Engineer: This site poses a mixed chemical problem. A greasy patch of leucines and valines needs covering, while an arginine, some aspartates and a tryptophan sit close by and want polar or aromatic partners. The target is the C-terminal ligand-binding domain of a TetR/AcrR family transcriptional regulator from Amycolatopsis, and the binder is a 68-residue helical minibinder.

Target sequence: MGRATVYRHWPRSDQLLLDVMAGADLPLFKDPEAPVRRWLHRQLRQLADELMAPAVAGLSLTLMQSAIWDPEIARRRDESNKAIGERLEAAIRFAVAGGELTIEVDPANLTAMLVGPIVYRTAMQREAASDDMIARLVDGVGTWR

Starting binder, our first template: LTQAEYDEMANKAKVIRIVREIKQHLTEEEGEPYLDQLWEAYDREKRTGDVKGYARDLERIAAEARAQ

A model of the two together, with the target as the first chain:
Amino acid sequence: MGRATVYRHWPRSDQLLLDVMAGADLPLFKDPEAPVRRWLHRQLRQLADELMAPAVAGLSLTLMQSAIWDPEIARRRDESNKAIGERLEAAIRFAVAGGELTIEVDPANLTAMLVGPIVYRTAMQREAASDDMIARLVDGVGTWR
Amino acid sequence: LTQAEYDEMANKAKVIRIVREIKQHLTEEEGEPYLDQLWEAYDREKRTGDVKGYARDLERIAAEARAQ
């Protein structure tokens, strides 16, 4: 493996990528509402619908691929994932505190369990995620009341 | 989203891919002129809103960097 296959820190390219990526953040899981079950379904529905657009899927997959090799893109991925996970965990805590949910999975796994199948169905298979599929994902979080 | 917003997202993906190819195949010194051109194209699009012209600029820069 030669130098050409290893990404390096280039300050000028890093700044350009930061500027380009500034508008690419996902608003996923912002502004939770009660009942949280219904809000969560809407969030996943919107994500699934957006990922059917080729430009959205294409940018998402490009970022995923580039984050494997480019440390700056990887850091932004980690920041984005952390923010998304914190928003989801807060919404789940709200649902538990309100008696709406008895959680049955490790919260650290929730984003992957909810978002992963949607990304696979839409961005990779190029098929719409059905409302039944989304409902089964949401039901997998725990027991909803 | 509008078509222009979708085109802008496609251009973001192009920039990310071009920078990756430059970093993978060129030294910093060899890549610097192409980074200059990427910055110029980016700045021009921000001033003009010419999303399609930006896409054409990006394809030209990619082709030239590959021929380096």

Analyst: One caution first: the structures are predicted, and a computational model judges binding from them, so nothing here is measured. In the starting model, binder helix 1 lies along target L16, L17, V20, L59, T62 and L63. Binder K23 reaches target D14 and D70, and helix 2 brings acids to target R12.

Engineer: Start in the middle of helix 1, with A to D at position 13. The alanine packs against target L59 and T62. What does the aspartate do?

Analyst: Predicted binding is reduced, so the template stays as it is. D13 still touches L59 and gains an H-bond to T62, but binder R17 loses its own H-bond to T62. A likely reason is that a charged side chain sits poorly against a leucine.

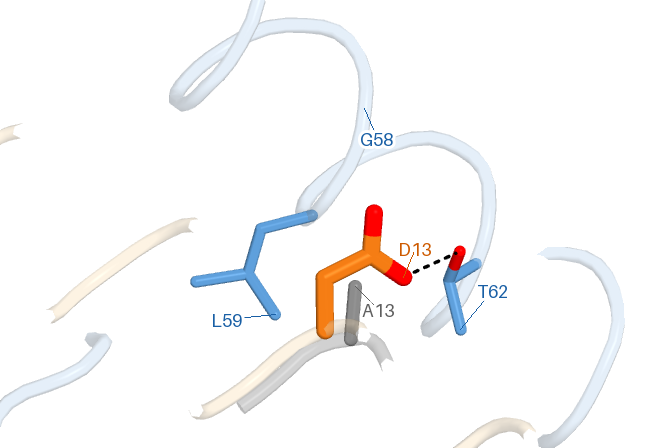
A to D at binder position 13, with target G58, L59 and T62; the old side chain is gray, the new one orange and the target's residues blue. Dashes in these pictures mark polar contacts in a single prediction; some don't hold up in repeat predictions, and the text doesn't count them.

Engineer: Next, two changes together: V to Y at position 15 in helix 1, and Y to F at position 42 in helix 2. V15 packs on target L16 and V20; Y42 packs on L16, D19 and V20.

Analyst: This variant is less likely to bind, by the model, and the template holds. Y15 now touches L17 and V20, F42 keeps D19 and V20, and L16 loses its contacts with both positions and with binder L38. The larger ring at 15 may crowd the patch, but the pair can't be separated.

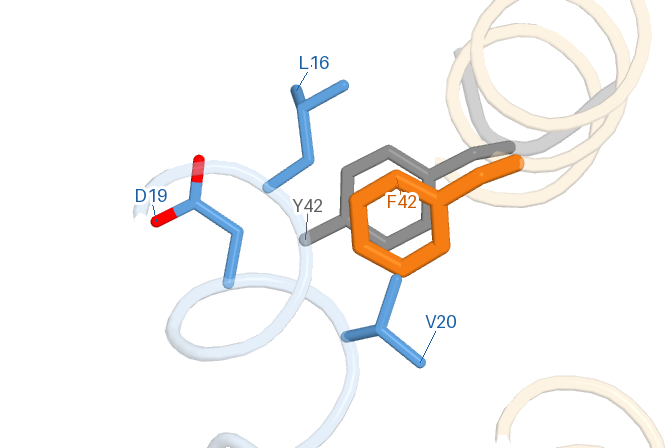
Y to F at binder position 42, with target L16, D19 and V20.

Engineer: Now I to T at position 16, facing target L17, T62 and L63 from helix 1, along with E to L at position 32 in helix 2, where the glutamate forms a salt bridge with target R12.

Analyst: Predicted affinity is much lower, and neither change is kept. The model finds no reliable placement for this complex, so there are no new contacts to read. The variant gives up greasy surface at 16 and a negative charge at 32, and either loss could matter.

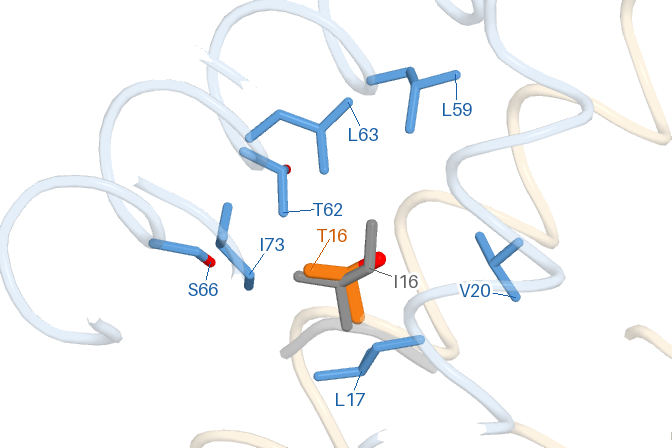
I to T at binder position 16, with target L17, V20, L59, T62, L63, S66 and I73.

Engineer: Back to position 13, this time A to S, combined with E to K at position 5 near the start of helix 1. A13 touches L59 and T62; E5 has no steady contact.

Analyst: Predicted binding is improved, and both changes enter the template. S13 H-bonds to the backbone of target L59 and still packs on its side chain, while K5 makes no steady contact yet. A small, uncharged polar group plausibly suits this spot, though K5 may share the credit.

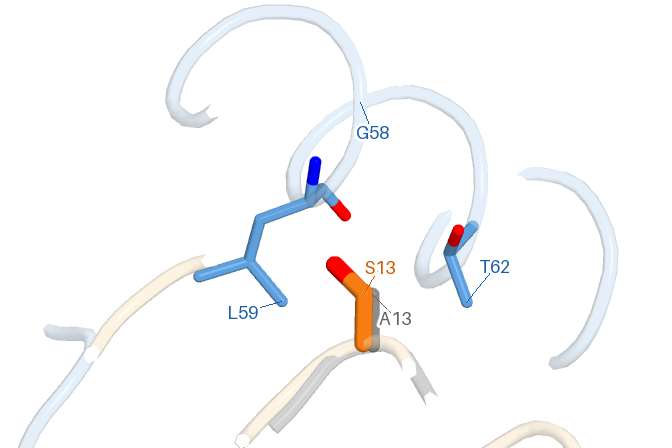
A to S at binder position 13, with target G58, L59 and T62.

Engineer: Then K to L at position 23, toward the end of helix 1. The lysine packs on target W10 and forms salt bridges with D14 and D70.

Analyst: By the model, the leucine variant is far less likely to bind, so K23 remains. No trustworthy pose comes back. This is a single change, and the simplest inference is that leucine can't replace a positive charge facing two aspartates.

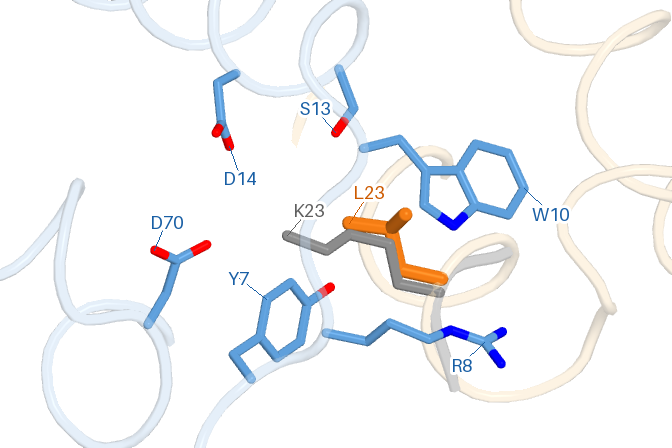
K to L at binder position 23, with target Y7, R8, W10, S13, D14 and D70.

Engineer: What about M to V at position 9 and Y to R at position 42? M9, in helix 1, packs on target A55, V56 and L59. Y42, in helix 2, packs on L16, D19 and V20 and H-bonds to the backbone of D19.

Analyst: Predicted affinity is lower, and the template is unchanged. V9 loses V56, and R42 trades all its earlier contacts for a salt bridge with D19. Less greasy contact is a reasonable explanation, but the two changes can't be told apart.

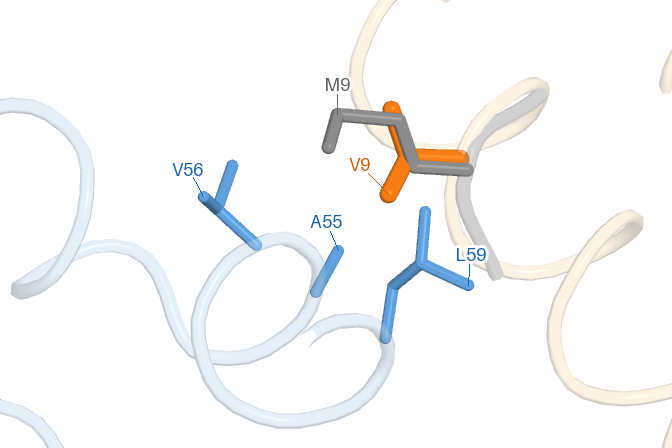
M to V at binder position 9, with target A55, V56 and L59.

Engineer: In helix 2, L to I at position 35. The leucine packs on target W10 and S13.

Analyst: This variant is more likely to bind, by the model, and I35 joins the template. I35 keeps both contacts and adds target R12. The branched side chain may fill this spot better, although the salt bridges from K23 to D70 and from E32 to R12 drop out of this model, so the contacts tell a mixed story.

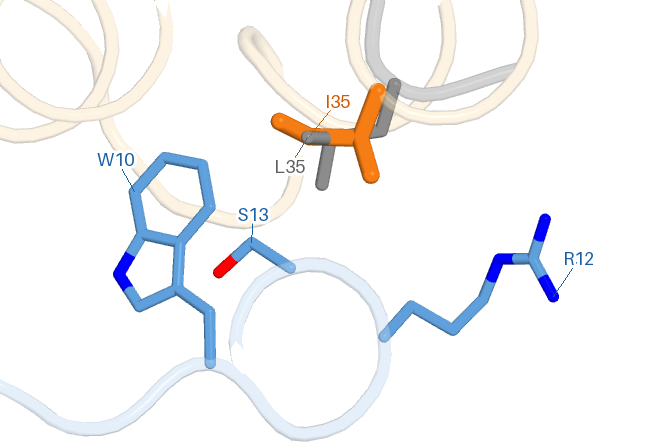
L to I at binder position 35, with target W10, R12 and S13.

Engineer: Next, L to Y at position 1, in the loop before helix 1, with D to F at position 36 in helix 2. L1 only grazes target V56, while D36 forms a salt bridge with R12.

Analyst: Predicted binding is reduced, so neither change is carried forward. Y1 does settle on E50 and V56, but F36 has no steady contact. Losing the acid opposite R12 is the likelier cause, though the pairing leaves that unproven.

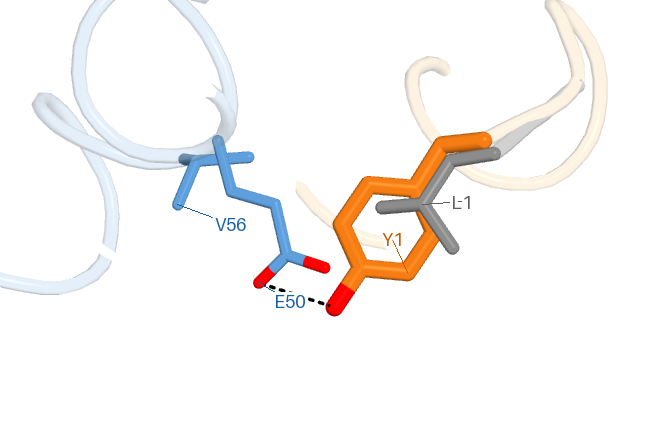
L to Y at binder position 1, with target E50 and V56.

Engineer: Now two valines in helix 1 are cut down: V to G at position 15, which packs on target L16, and V to S at position 19, which packs on L17.

Analyst: Predicted affinity falls a long way, and both valines stay. The model can't place this complex with confidence. Together the changes strip greasy surface from the side facing two target leucines, which probably explains the drop.

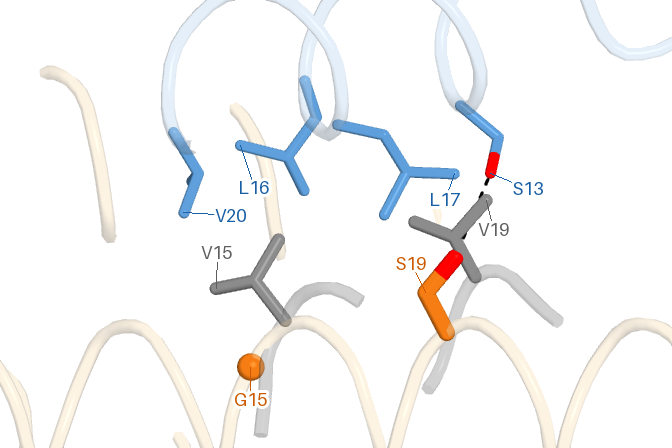
V to G at binder position 15 and V to S at position 19, with target S13, L16, L17 and V20.

Engineer: Q to M at position 24, at the end of helix 1, where the glutamine has no steady contact?

Analyst: Predicted binding is essentially unchanged, and Q24 is retained. The methionine finds no steady partner either, which fits a position that contributes little to the interface.

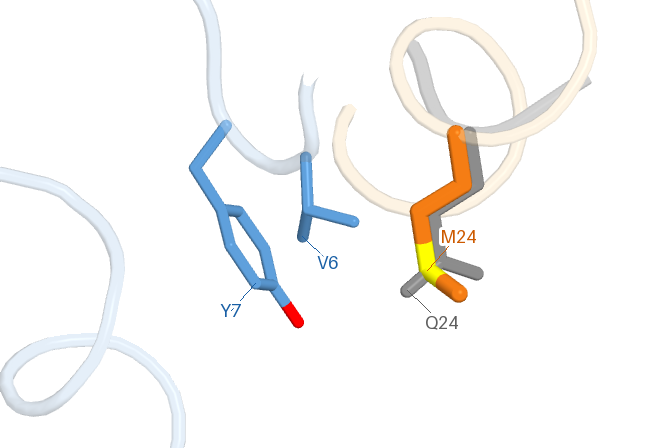
Q to M at binder position 24, with target V6 and Y7.

Engineer: Two more in helix 1: Y to L at position 6 and K to A at position 12. Y6 packs on target A53, A55 and V56. K12 packs on V20 and L59 and H-bonds to the backbone of V20.

Analyst: The model rates this variant more likely to bind, and both changes enter the template. Oddly, both positions touch less: L6 keeps only A55, and A12 only L59. Elsewhere, binder L1 gains L26 and E50, and K5 H-bonds to the backbone of G23. The smaller side chains may let the start of the binder settle closer, but the contacts don't settle the matter.

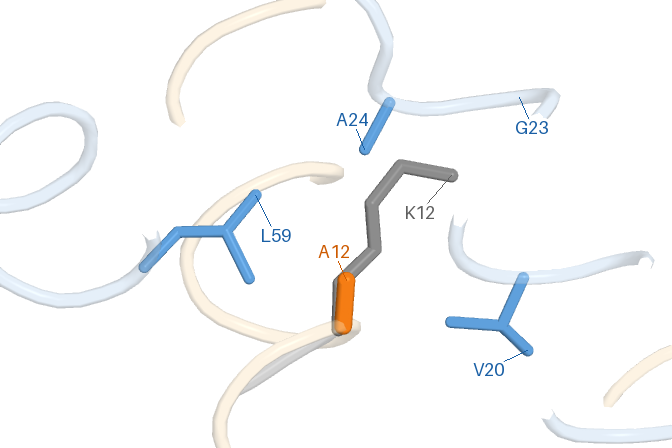
K to A at binder position 12, with target V20, G23, A24 and L59.

Engineer: With L1 now on target L26 and E50, try L to I there, plus L to D at position 38 in helix 2, where the leucine packs on L16.

Analyst: Predicted binding is greatly reduced, and the template stands. No dependable pose emerges. An aspartate placed against target L16 is the more obvious liability, though the change at position 1 can't be excluded.

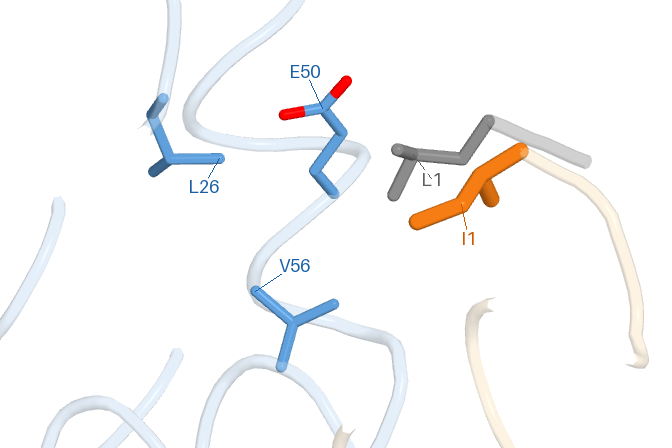
L to I at binder position 1, with target L26, E50 and V56.

Engineer: Does position 35 still matter in this newer template? Take I back to L, where I35 packs on target W10, R12 and S13.

Analyst: The leucine variant is less likely to bind, by the model, so I35 stays. L35 keeps W10 and S13 but loses R12. That mirrors the earlier swap, and in both directions the isoleucine goes with the extra contact.

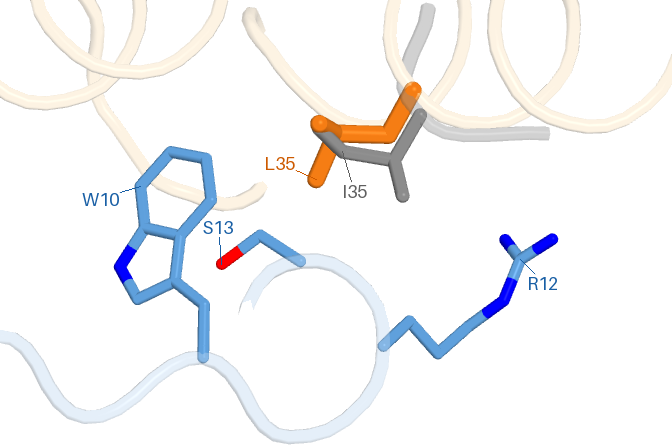
I to L at binder position 35, with target W10, R12 and S13.

Engineer: K to L at position 23 again, now with D to Q at position 36. K23 packs on target Y7 and W10, H-bonds to S13 and bridges D14 and D70. D36 bridges R12.

Analyst: Predicted affinity is far lower, and both original residues remain. L23 keeps only W10. Q36 H-bonds to R12, and binder E32 picks up a salt bridge there, so R12 still has partners. The lost positive charge at 23 is the likelier culprit, in line with the single change seen before.

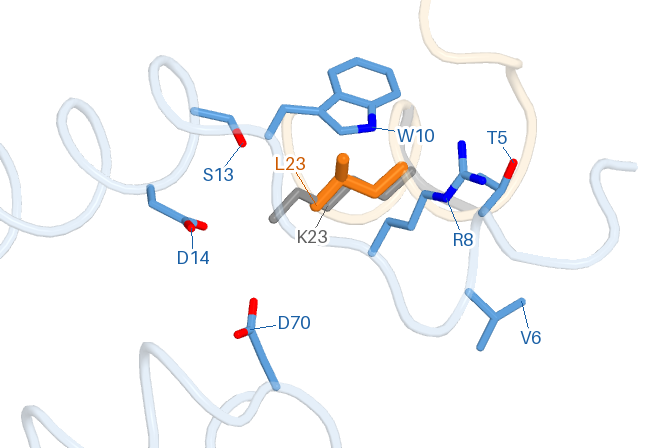
K to L at binder position 23, with target T5, V6, R8, W10, S13, D14 and D70.

Engineer: A milder pair: K to R at position 5, and Y to F at position 54 in helix 3. K5 packs on target A24 and H-bonds to the backbone of G23 and D25; Y54 just brushes V20.

Analyst: Predicted binding is about the same, and neither change is adopted. R5 keeps K5's contacts and adds an H-bond to the backbone of A24, while F54 has no steady contact. Both residues at 5 carry a positive charge and can H-bond, so a close match makes sense.

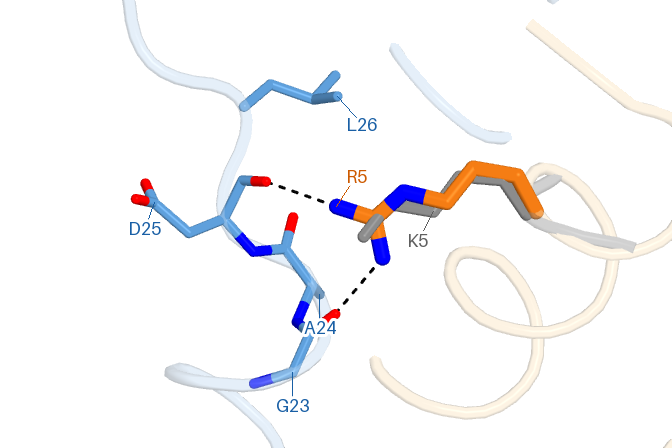
K to R at binder position 5, with target G23, A24, D25 and L26.

Engineer: Could an aromatic serve at 23? Take K to Y there, with E to Q at position 28 in helix 2. K23 has the contacts just described, and E28 packs on target W10.

Analyst: Predicted binding is reduced, so K23 and E28 stay. Y23 packs on Y7, R8, W10 and S13 and H-bonds to S13 and D14, while Q28 gains an H-bond to W10. Despite those contacts, the salt bridges to D14 and D70 are gone, which is the probable cost.

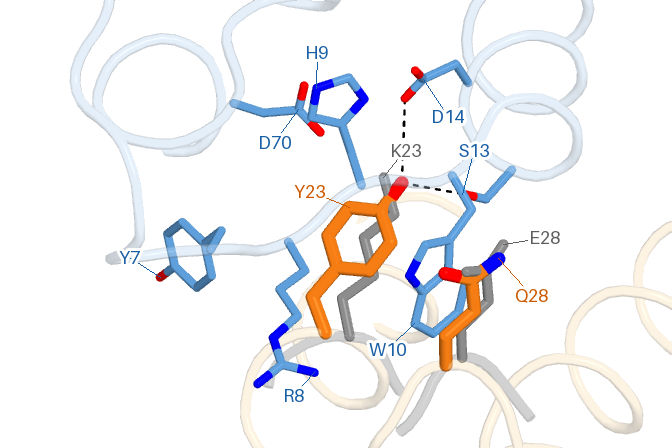
K to Y at binder position 23 and E to Q at position 28, with target Y7, R8, H9, W10, S13, D14 and D70.

Engineer: And I to P at position 16, where the isoleucine packs on target L17, T62 and L63?

Analyst: By the model, this variant is far less likely to bind, and I16 is kept. P16 touches L17 and M21 but loses T62 and L63. Proline also fits poorly inside a helix, so the damage may reach beyond its own contacts.

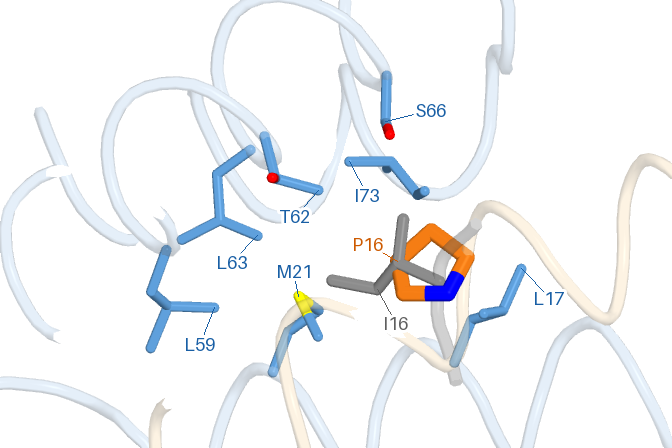
I to P at binder position 16, with target L17, M21, L59, T62, L63, S66 and I73.

Engineer: So which design stands as the overall best?

Analyst: It is the template carrying E5K, Y6L, K12A, A13S and L35I, and the model rates it far more likely to bind than the start.

Final binder: LTQAKLDEMANASKVIRIVREIKQHLTEEEGEPYIDQLWEAYDREKRTGDVKGYARDLERIAAEARAQ

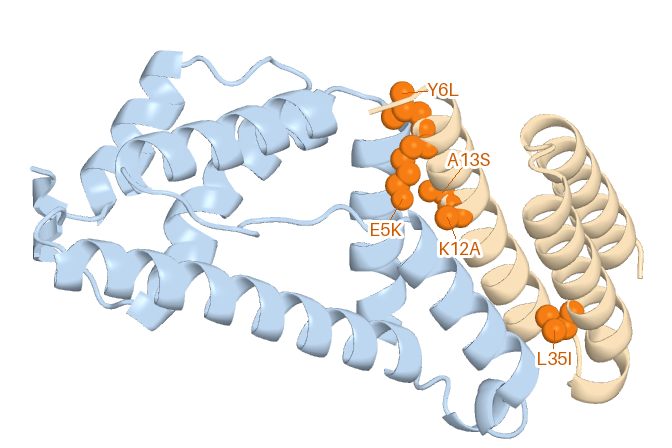
The whole final complex, with the target pale blue, the binder pale orange and the side chains that differ from the start as orange spheres.

Engineer: What does this target want from a binder?

Analyst: The predictions favor a greasy face on helix 1, with I16 over L17, T62 and L63, and V15 and V19 over L16 and L17. Avoid proline at 16, and be wary of shrinking the valines together. Position 13 favors something small: serine does well alongside K5, while aspartate does not. The clearest polar demand is at 23, where lysine answers D14 and D70; leucine fares much worse, and tyrosine, tested with E28Q, also falls short.

On helix 2, isoleucine beats leucine at 35, beside W10, R12 and S13. Keeping an acid at 36 for R12, a leucine at 38 and a tyrosine at 42 looks prudent, but those positions were only changed in pairs. At 5, lysine and arginine look interchangeable, and 24 seems free to vary. Leucine at 6 with alanine at 12 is favored as a pair, a reminder that more contacts at one position don't always mean better predicted binding.